User: The target is an alphaproteobacterial protein containing a butirosin biosynthesis protein H N-terminal domain. Where does my 63-residue minibinder sit on it?

Target: MTAPITFHDGYWYCYANATAMLLGAHGEDVAPQRIEVLSGVGLGAFIAEDGLPFFSGLAGTPDAGISCALAVLGFAIAEHATEAPDPVPFDWLAATVRTSPVVIGPLDMQFLSYNPGRPSVAGVDHYVLVSAIEGDQAVIYDPAGFAEMLISRADLAQAWRADAIVYKRGHFRAWSHPRRIAMPTRAAIEAQAWRNFKGLHAEAARLAAASGRLVDERALAWLARQVGRDALSPAQSAHLLHFALPLGVKRALDFARFFAASNPGLAQSKRRQAALFGRCHSHLMQRDRSAAADQLGHLAALEVQIREEIGAHEVQAPGG

Starting binder: MSFRKNPLYHVYVVQELYEQLKGNPDEFDRKADELGKEAESLPPEDRERFRREAERLKRLARR

Modelled complex:
Amino acid sequence: MTAPITFHDGYWYCYANATAMLLGAHGEDVAPQRIEVLSGVGLGAFIAEDGLPFFSGLAGTPDAGISCALAVLGFAIAEHATEAPDPVPFDWLAATVRTSPVVIGPLDMQFLSYNPGRPSVAGVDHYVLVSAIEGDQAVIYDPAGFAEMLISRADLAQAWRADAIVYKRGHFRAWSHPRRIAMPTRAAIEAQAWRNFKGLHAEAARLAAASGRLVDERALAWLARQVGRDALSPAQSAHLLHFALPLGVKRALDFARFFAASNPGLAQSKRRQAALFGRCHSHLMQRDRSAAADQLGHLAALEVQIREEIGAHEVQAPGG
Amino acid sequence: MSFRKNPLYHVYVVQELYEQLKGNPDEFDRKADELGKEAESLPPEDRERFRREAERLKRLARR
Repeated sequence: MTAPITFHDGYWYCYANATAMLLGAHGEDVAPQRIEVLSGVGLGAFIAEDGLPFFSGLAGTPDAGISCALAVLGFAIAEHATEAPDPVPFDWLAATVRTSPVVIGPLDMQFLSYNPGRPSVAGVDHYVLVSAIEGDQAVIYDPAGFAEMLISRADLAQAWRADAIVYKRGHFRAWSHPRRIAMPTRAAIEAQAWRNFKGLHAEAARLAAASGRLVDERALAWLARQVGRDALSPAQSAHLLHFALPLGVKRALDFARFFAASNPGLAQSKRRQAALFGRCHSHLMQRDRSAAADQLGHLAALEVQIREEIGAHEVQAPGG
Repeated sequence: MSFRKNPLYHVYVVQELYEQLKGNPDEFDRKADELGKEAESLPPEDRERFRREAERLKRLARR
């Protein structure tokens, strides 16, 4: 095995925390927030089919985001998935973990038997690090705050099958054996991140056009209208207050910090985004619908501005 | 998606329901009872957390 695992846990960013633990085991110290920013998952907004608002990109998924962030940072990664939903590739996992910990996911959290809250989290997508196999059990570092946990092969099979997680690509997806193949400069990392961000905005627009889904400024403007008309369901309101708005703040601040020195304009736009999410949350808690709707209107305008700032950034083609 | 499966999901939803319907205690009671049917599938500790909060809010709505 490699270096001891540095435990990365947190309420948000399970996939980024799991990836940071994997890199740390190979001697690479990368903050989870940096992985989250480079994943691009937090760029945009959309309204889900059930009406829940998300302040993340319609095209950005955690599994693709892991692979994307690692490539930008200069790592090759062994990525594995199966085409069939069974059997669980436990023998493959046991062989692989002898020489590298393994990030696995998406998992269905309800089957993570070491988690005492699991019955209440059916269908929640999650990512963990497998550090070892001990007989018929896996040793898990779970970003939700559970390190050195044991899970049986049977329970792992159910969790990793993840039938309720619709964005997954194939079955039993895993990442292992990161190998540094380049030491990109900060400028090179940013240039590739800009290309990826532009691509995510374009793909979200294509998906929205194909499906009629509301994305980005249109999602935020719609949400502003629902709030102003007192039209949110209790589930939508609870989701905003306990999930979407606080995560939006955290993502915006992490983006701002990443770009603070190299792109102060974008960093300023992202700090303003964080402030607007926080004010919207505060106004909703105060039951001031008009003030909350106003903040969402400003967020819609700012979303266009941020997309334009990203789109206007010149990226030099190599040799060109 | 992760919020929908939060062990406090039903507690958070009934709190927001109360804020929307506190001027209408009979309607709040009906909607809180509907939400309680969903909560029957929760582990006992989470069911009791929901039940306690729902009863507290029902009393508060009638003050």

Expert: The binder's first helix lies against a helical stretch of the target, from Pro234 to Phe243, and reaches the target's Arg287. Its N-terminal loop meets that stretch too, along with target loops around Tyr11 and Val124. All structures and binding effects here come from computation rather than measurement. Each variant is compared with the baseline, the best design so far.

User: Is the Val13Met/Glu16Thr variant predicted to be the better binder?

Expert: No, it is predicted worse. In the baseline's first helix, Val13 rests against target Pro234 and Ala235, while Glu16 forms a salt bridge with target Arg287. The variant has no reliable placement, so either methionine's bulk or the lost charge could be responsible.

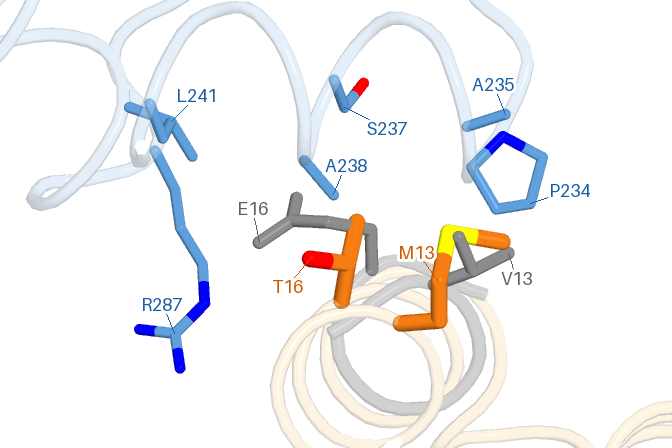
Val13Met/Glu16Thr near target Pro234, Ala235 and Arg287, with old side chains gray, new ones orange and target residues blue. The close-ups each come from a single predicted structure, whose polar contacts are dashed; the discussion ignores those that don't recur across predictions.

User: Does Glu16His/Glu19Lys bind less or more avidly in the predictions?

Expert: Less avidly, as modelled. Both binder glutamates pair with target Arg287. Histidine is mostly neutral and lysine positive, so losing that attraction is a plausible cause, though the variant's position is uncertain.

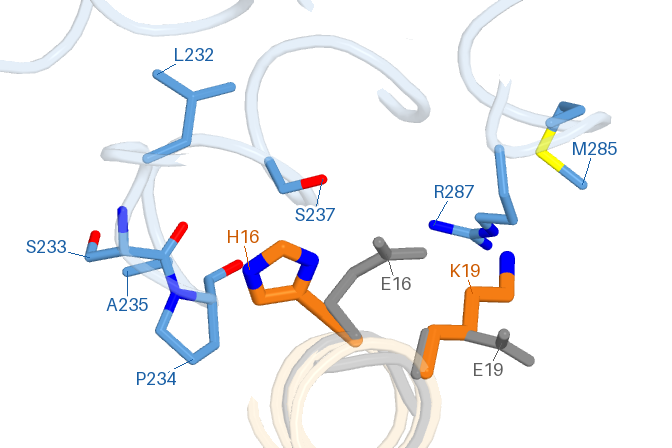
Glu16His/Glu19Lys laid onto the baseline pose, near target Pro234, Ser237 and Arg287.

User: Before I order Ser2Thr/Glu16Val, is it expected to hurt binding?

Expert: Yes, predicted binding suffers. Ser2, in the binder's loop, touches target Val124, and threonine is a modest change there. Valine cannot replace Glu16's salt bridge, which seems the likelier cost, but the substitutions come together and the new contacts are unresolved.

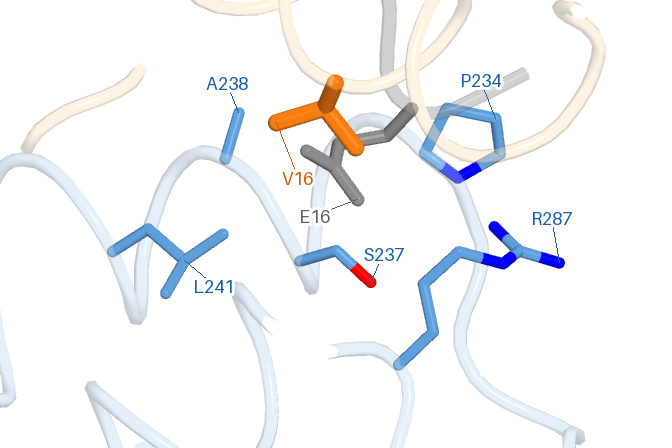
Glu16Val beside target Pro234, Ala238 and Arg287.

User: Does Glu19Tyr improve the computed affinity?

Expert: No, computed affinity is about steady, and the baseline stays. Tyrosine gives up the salt bridge to target Arg287 but still lies against that residue. This suggests that a negative charge at binder position 19 is dispensable if the contact remains.

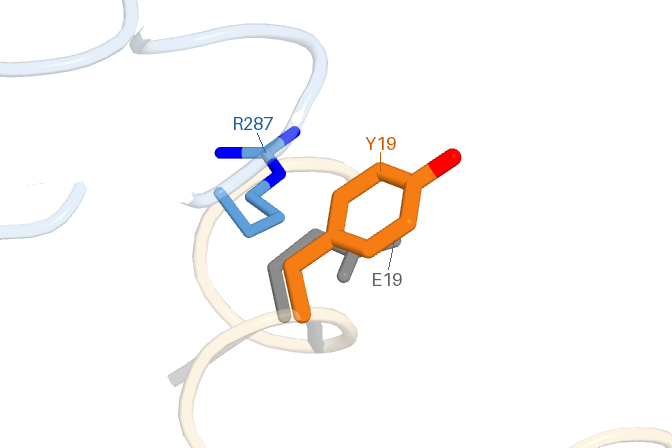
Glu19Tyr beside target Arg287.

User: Is Lys5Gly/Gln20Lys expected to keep, gain or lose binding?

Expert: It is expected to gain a great deal, and becomes the baseline. On the binder's first helix, Lys20 keeps glutamine's contact with target Pro234 and its hydrogen bond to the Leu232 backbone, adding a salt bridge to target Asp230 and a hydrogen bond to its backbone. In the loop, Lys5 leans on target Val121 and Val124, whereas glycine only grazes that region.

The binder also shifts: its Met1 meets target Tyr11 and Met109, its Glu16 reaches target Leu241, and its Pro43 leaves target Pro119. The new charge pair is an attractive explanation, but neither substitution can be credited alone.

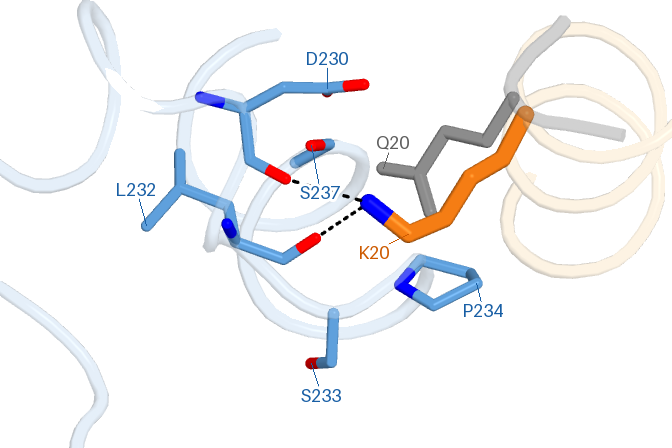
Gln20Lys near target Asp230, Leu232 and Pro234.

User: Is Arg4Glu predicted to be a better binder than this new baseline?

Expert: No, it is predicted comparable, and is not kept. The binder's loop residue Arg4 rests on target Val121, while glutamate sits near the like-charged target Asp50. Binder Ser41 also loses its hydrogen bond to target Ser120. The contacts do not explain why this costs so little.

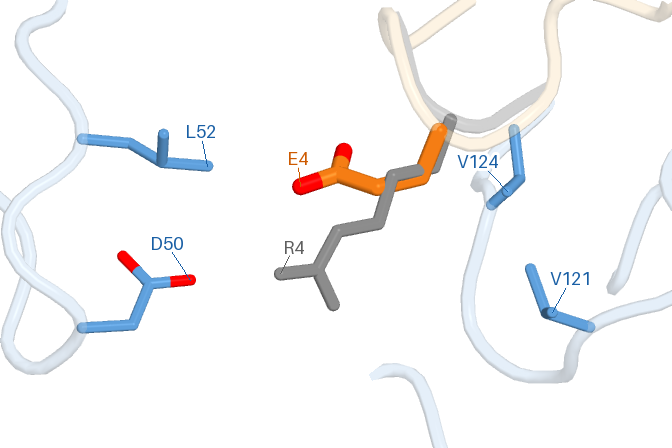
Arg4Glu near target Asp50, Val121 and Val124.

User: Would Phe3Val/Tyr12Thr be expected to bind less or more avidly?

Expert: Far less avidly, by prediction. Binder Phe3 nestles against target Ala238, His239, His242 and Phe243, whereas valine reaches only His239 and Phe243. Thr12 keeps tyrosine's contact with target His242, adds a hydrogen bond to it and touches Ala238. The binder shifts, bringing its Asn6 and Tyr9 into contact but costing its Val13 and Glu16 some packing. The new contacts apparently cannot make up for the smaller side chains.

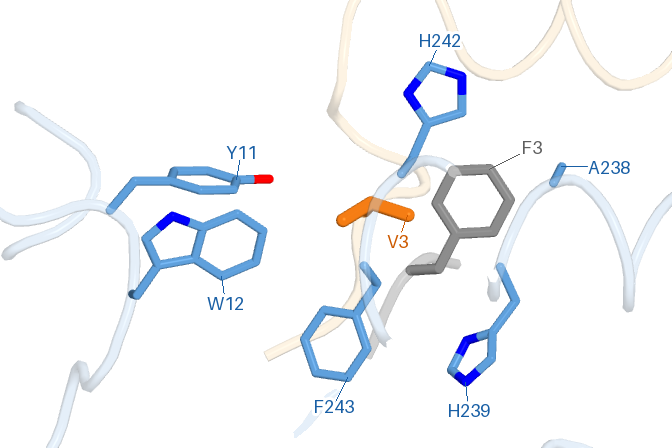
Phe3Val among target Ala238, His239, His242 and Phe243.

User: Before Phe3Tyr/Glu16Gln goes on the order sheet, does it hurt predicted binding?

Expert: Yes, predicted binding suffers badly, and no dependable pose emerges. Tyrosine adds a hydroxyl where binder Phe3 meets the target helix, and glutamine keeps Glu16's shape without the charge that pairs with target Arg287. Either could be costly.

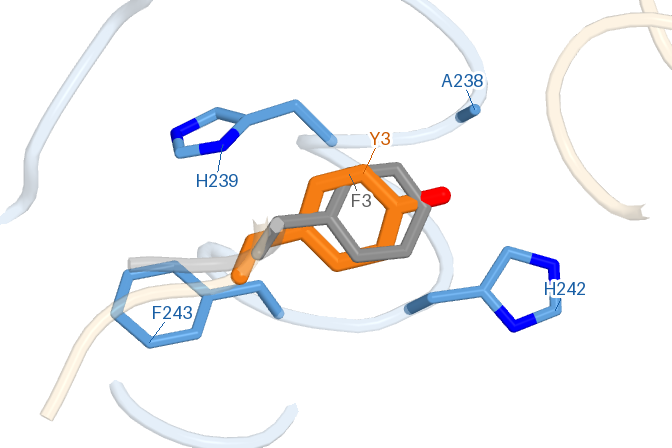
Phe3Tyr beside target Ala238, His239, His242 and Phe243.

User: Does Gly5Ile improve the modelled affinity?

Expert: No, modelled affinity drops. Glycine skims target Gly117, Pro119 and Val124, and isoleucine only brushes target Tyr11 and Val124, so contacts explain little. Perhaps the binder's loop prefers a backbone shape that glycine adopts more easily.

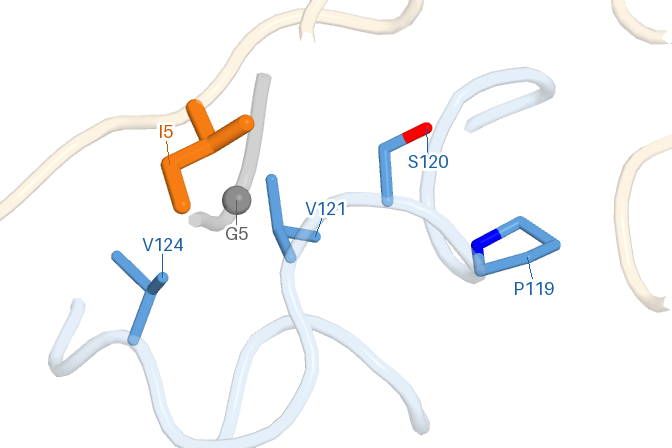
Gly5Ile near target Pro119, Val121 and Val124.

User: Should I expect Phe3Leu to keep, gain or lose binding?

Expert: It is predicted to gain, and becomes the baseline. Leucine touches the same target residues as phenylalanine: Ala238, His239, His242 and Phe243. Meanwhile, binder Met1 trades target Met109 for Phe243. Leucine may fit this patch more comfortably, leaving room for the methionine.

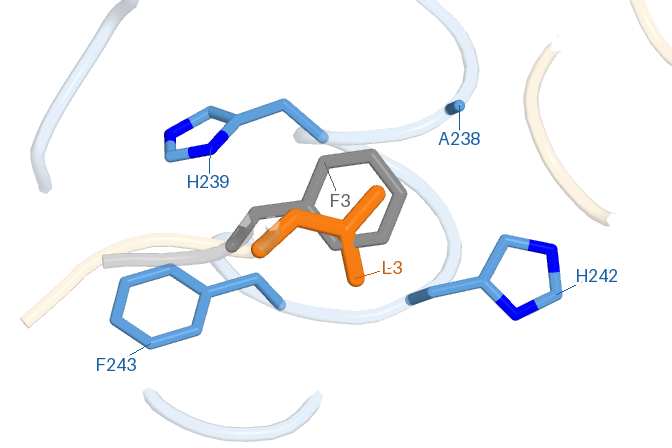
Phe3Leu against target Ala238, His239, His242 and Phe243.

User: Is Pro7Ile/Glu16Gln predicted to be the better binder here?

Expert: No, it is predicted far worse, and cannot be placed with confidence. Binder Pro7 touches target Gly117 and may stiffen its own loop, while glutamine again removes the charge facing target Arg287. Their effects cannot be separated.

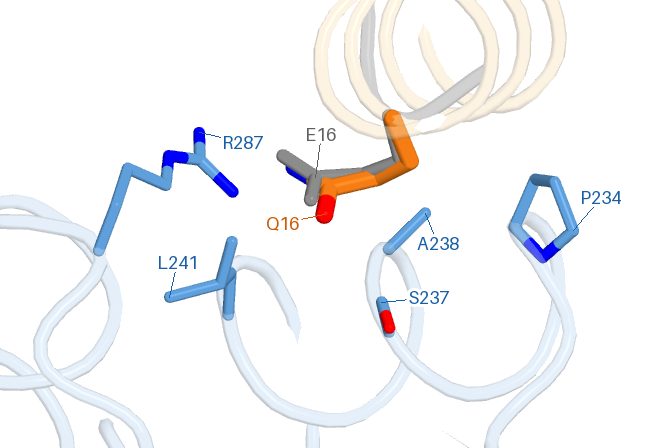
Glu16Gln laid onto the baseline pose, near target Pro234, Leu241 and Arg287.

User: Is Leu3Lys/Arg4Leu modelled as binding less or more avidly?

Expert: Far less avidly in the model. Lys3 largely leaves leucine's patch, only grazing target Phe243 and the loop from Ala122 to Val124. The binder shifts, and Leu4 meets target Ala238 and His242 instead of arginine's partner, Val121. Binder Met1, Glu16 and Ser41 lose their respective contacts with target Phe243, Leu241 and Ser120. The patch may resist burying a charge, though Leu4 could also drive the rearrangement.

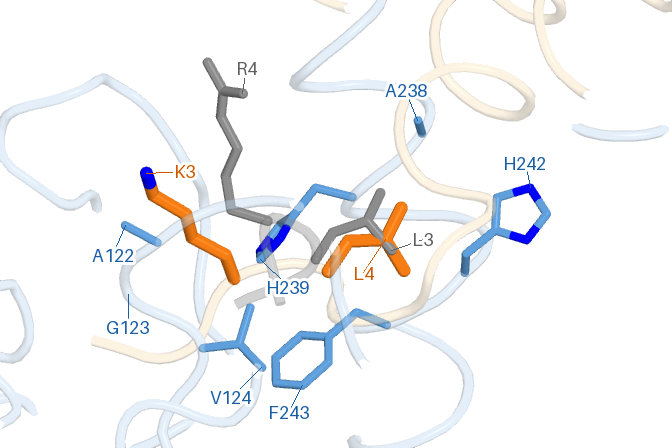
Leu3Lys/Arg4Leu, with the old binder laid onto the new pose, near target Val124, Ala238, His242 and Phe243.

User: Before I order Glu16Ile/Glu19Arg, is it predicted to harm binding?

Expert: Yes, computed binding suffers greatly. The binder loses both glutamates that pair with target Arg287, and the incoming arginine might repel it. With no trustworthy pose, that remains an inference.

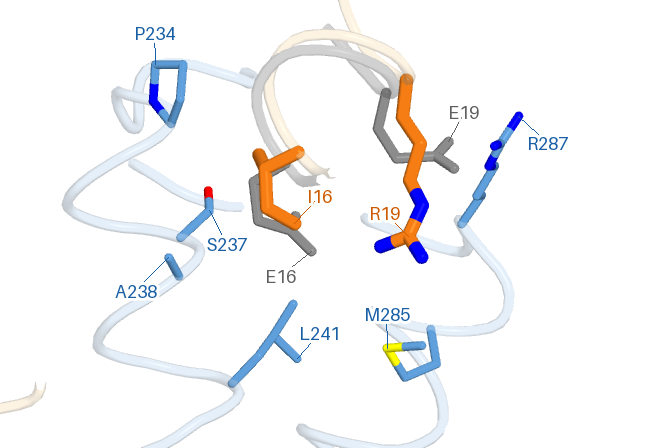
Glu16Ile/Glu19Arg near target Leu241, Met285 and Arg287.

User: Does Tyr12Ser/Val13Leu improve the predicted affinity?

Expert: No, predicted affinity drops sharply. Serine removes the binder ring lying against target His242, while leucine may crowd target Pro234 and Ala235, where valine fits. The new arrangement is too uncertain to tell which matters more.

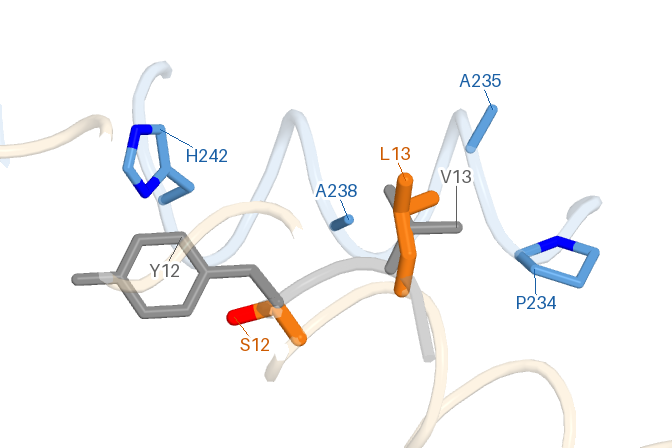
Tyr12Ser/Val13Leu beside target Pro234, Ala235 and His242.

User: Is Arg4Ser expected to keep, gain or lose binding?

Expert: It is expected to lose binding. Arginine's packing against target Val121 dwindles to a light touch, binder Leu3 loses target Phe243, and binder Ser41 loses target Ser120. Glutamate at position 4 also gives up the Val121 and Ser120 contacts without a clear penalty, so the disturbance of Leu3 seems the better explanation.

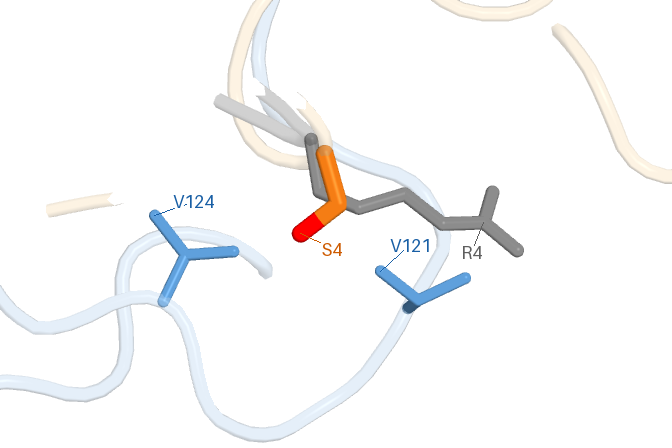
Arg4Ser near target Val121 and Val124.

User: Which design is best overall, and what does this target want from a binder?

Expert: The best carries Phe3Leu/Lys5Gly/Gln20Lys. It is predicted to bind far better than the start, with a confidently modelled interface.

Final binder: MSLRGNPLYHVYVVQELYEKLKGNPDEFDRKADELGKEAESLPPEDRERFRREAERLKRLARR

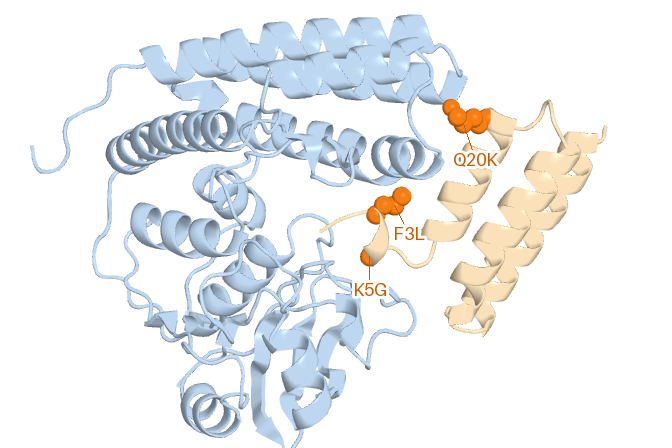
The final complex, with the target pale blue, the binder pale orange and the side chains changed by Phe3Leu/Lys5Gly/Gln20Lys as orange spheres.

In the binder's N-terminal loop, the predictions favor a hydrophobic residue at position 3 against target Ala238, His239, His242 and Phe243, with leucine ahead of phenylalanine and Met1 packing alongside. They prefer glycine to isoleucine at position 5, and arginine or glutamate to serine at position 4.

Along the first helix, they favor Glu16 paired with target Arg287 and Lys20 reaching target Asp230, although lysine's benefit appears only together with Gly5. Tyr12 lies against target His242, Val13 and Leu17 cover target Pro234, and position 19 accepts glutamate or tyrosine.

The predictions argue against replacing Glu16, since every variant lacking it fares worse. They also disfavor variants with a positive charge at binder position 19, small polar residues at 12, larger residues at 13, or valine, tyrosine or lysine at 3. All of these warnings come from paired substitutions, so the individual costs remain uncertain.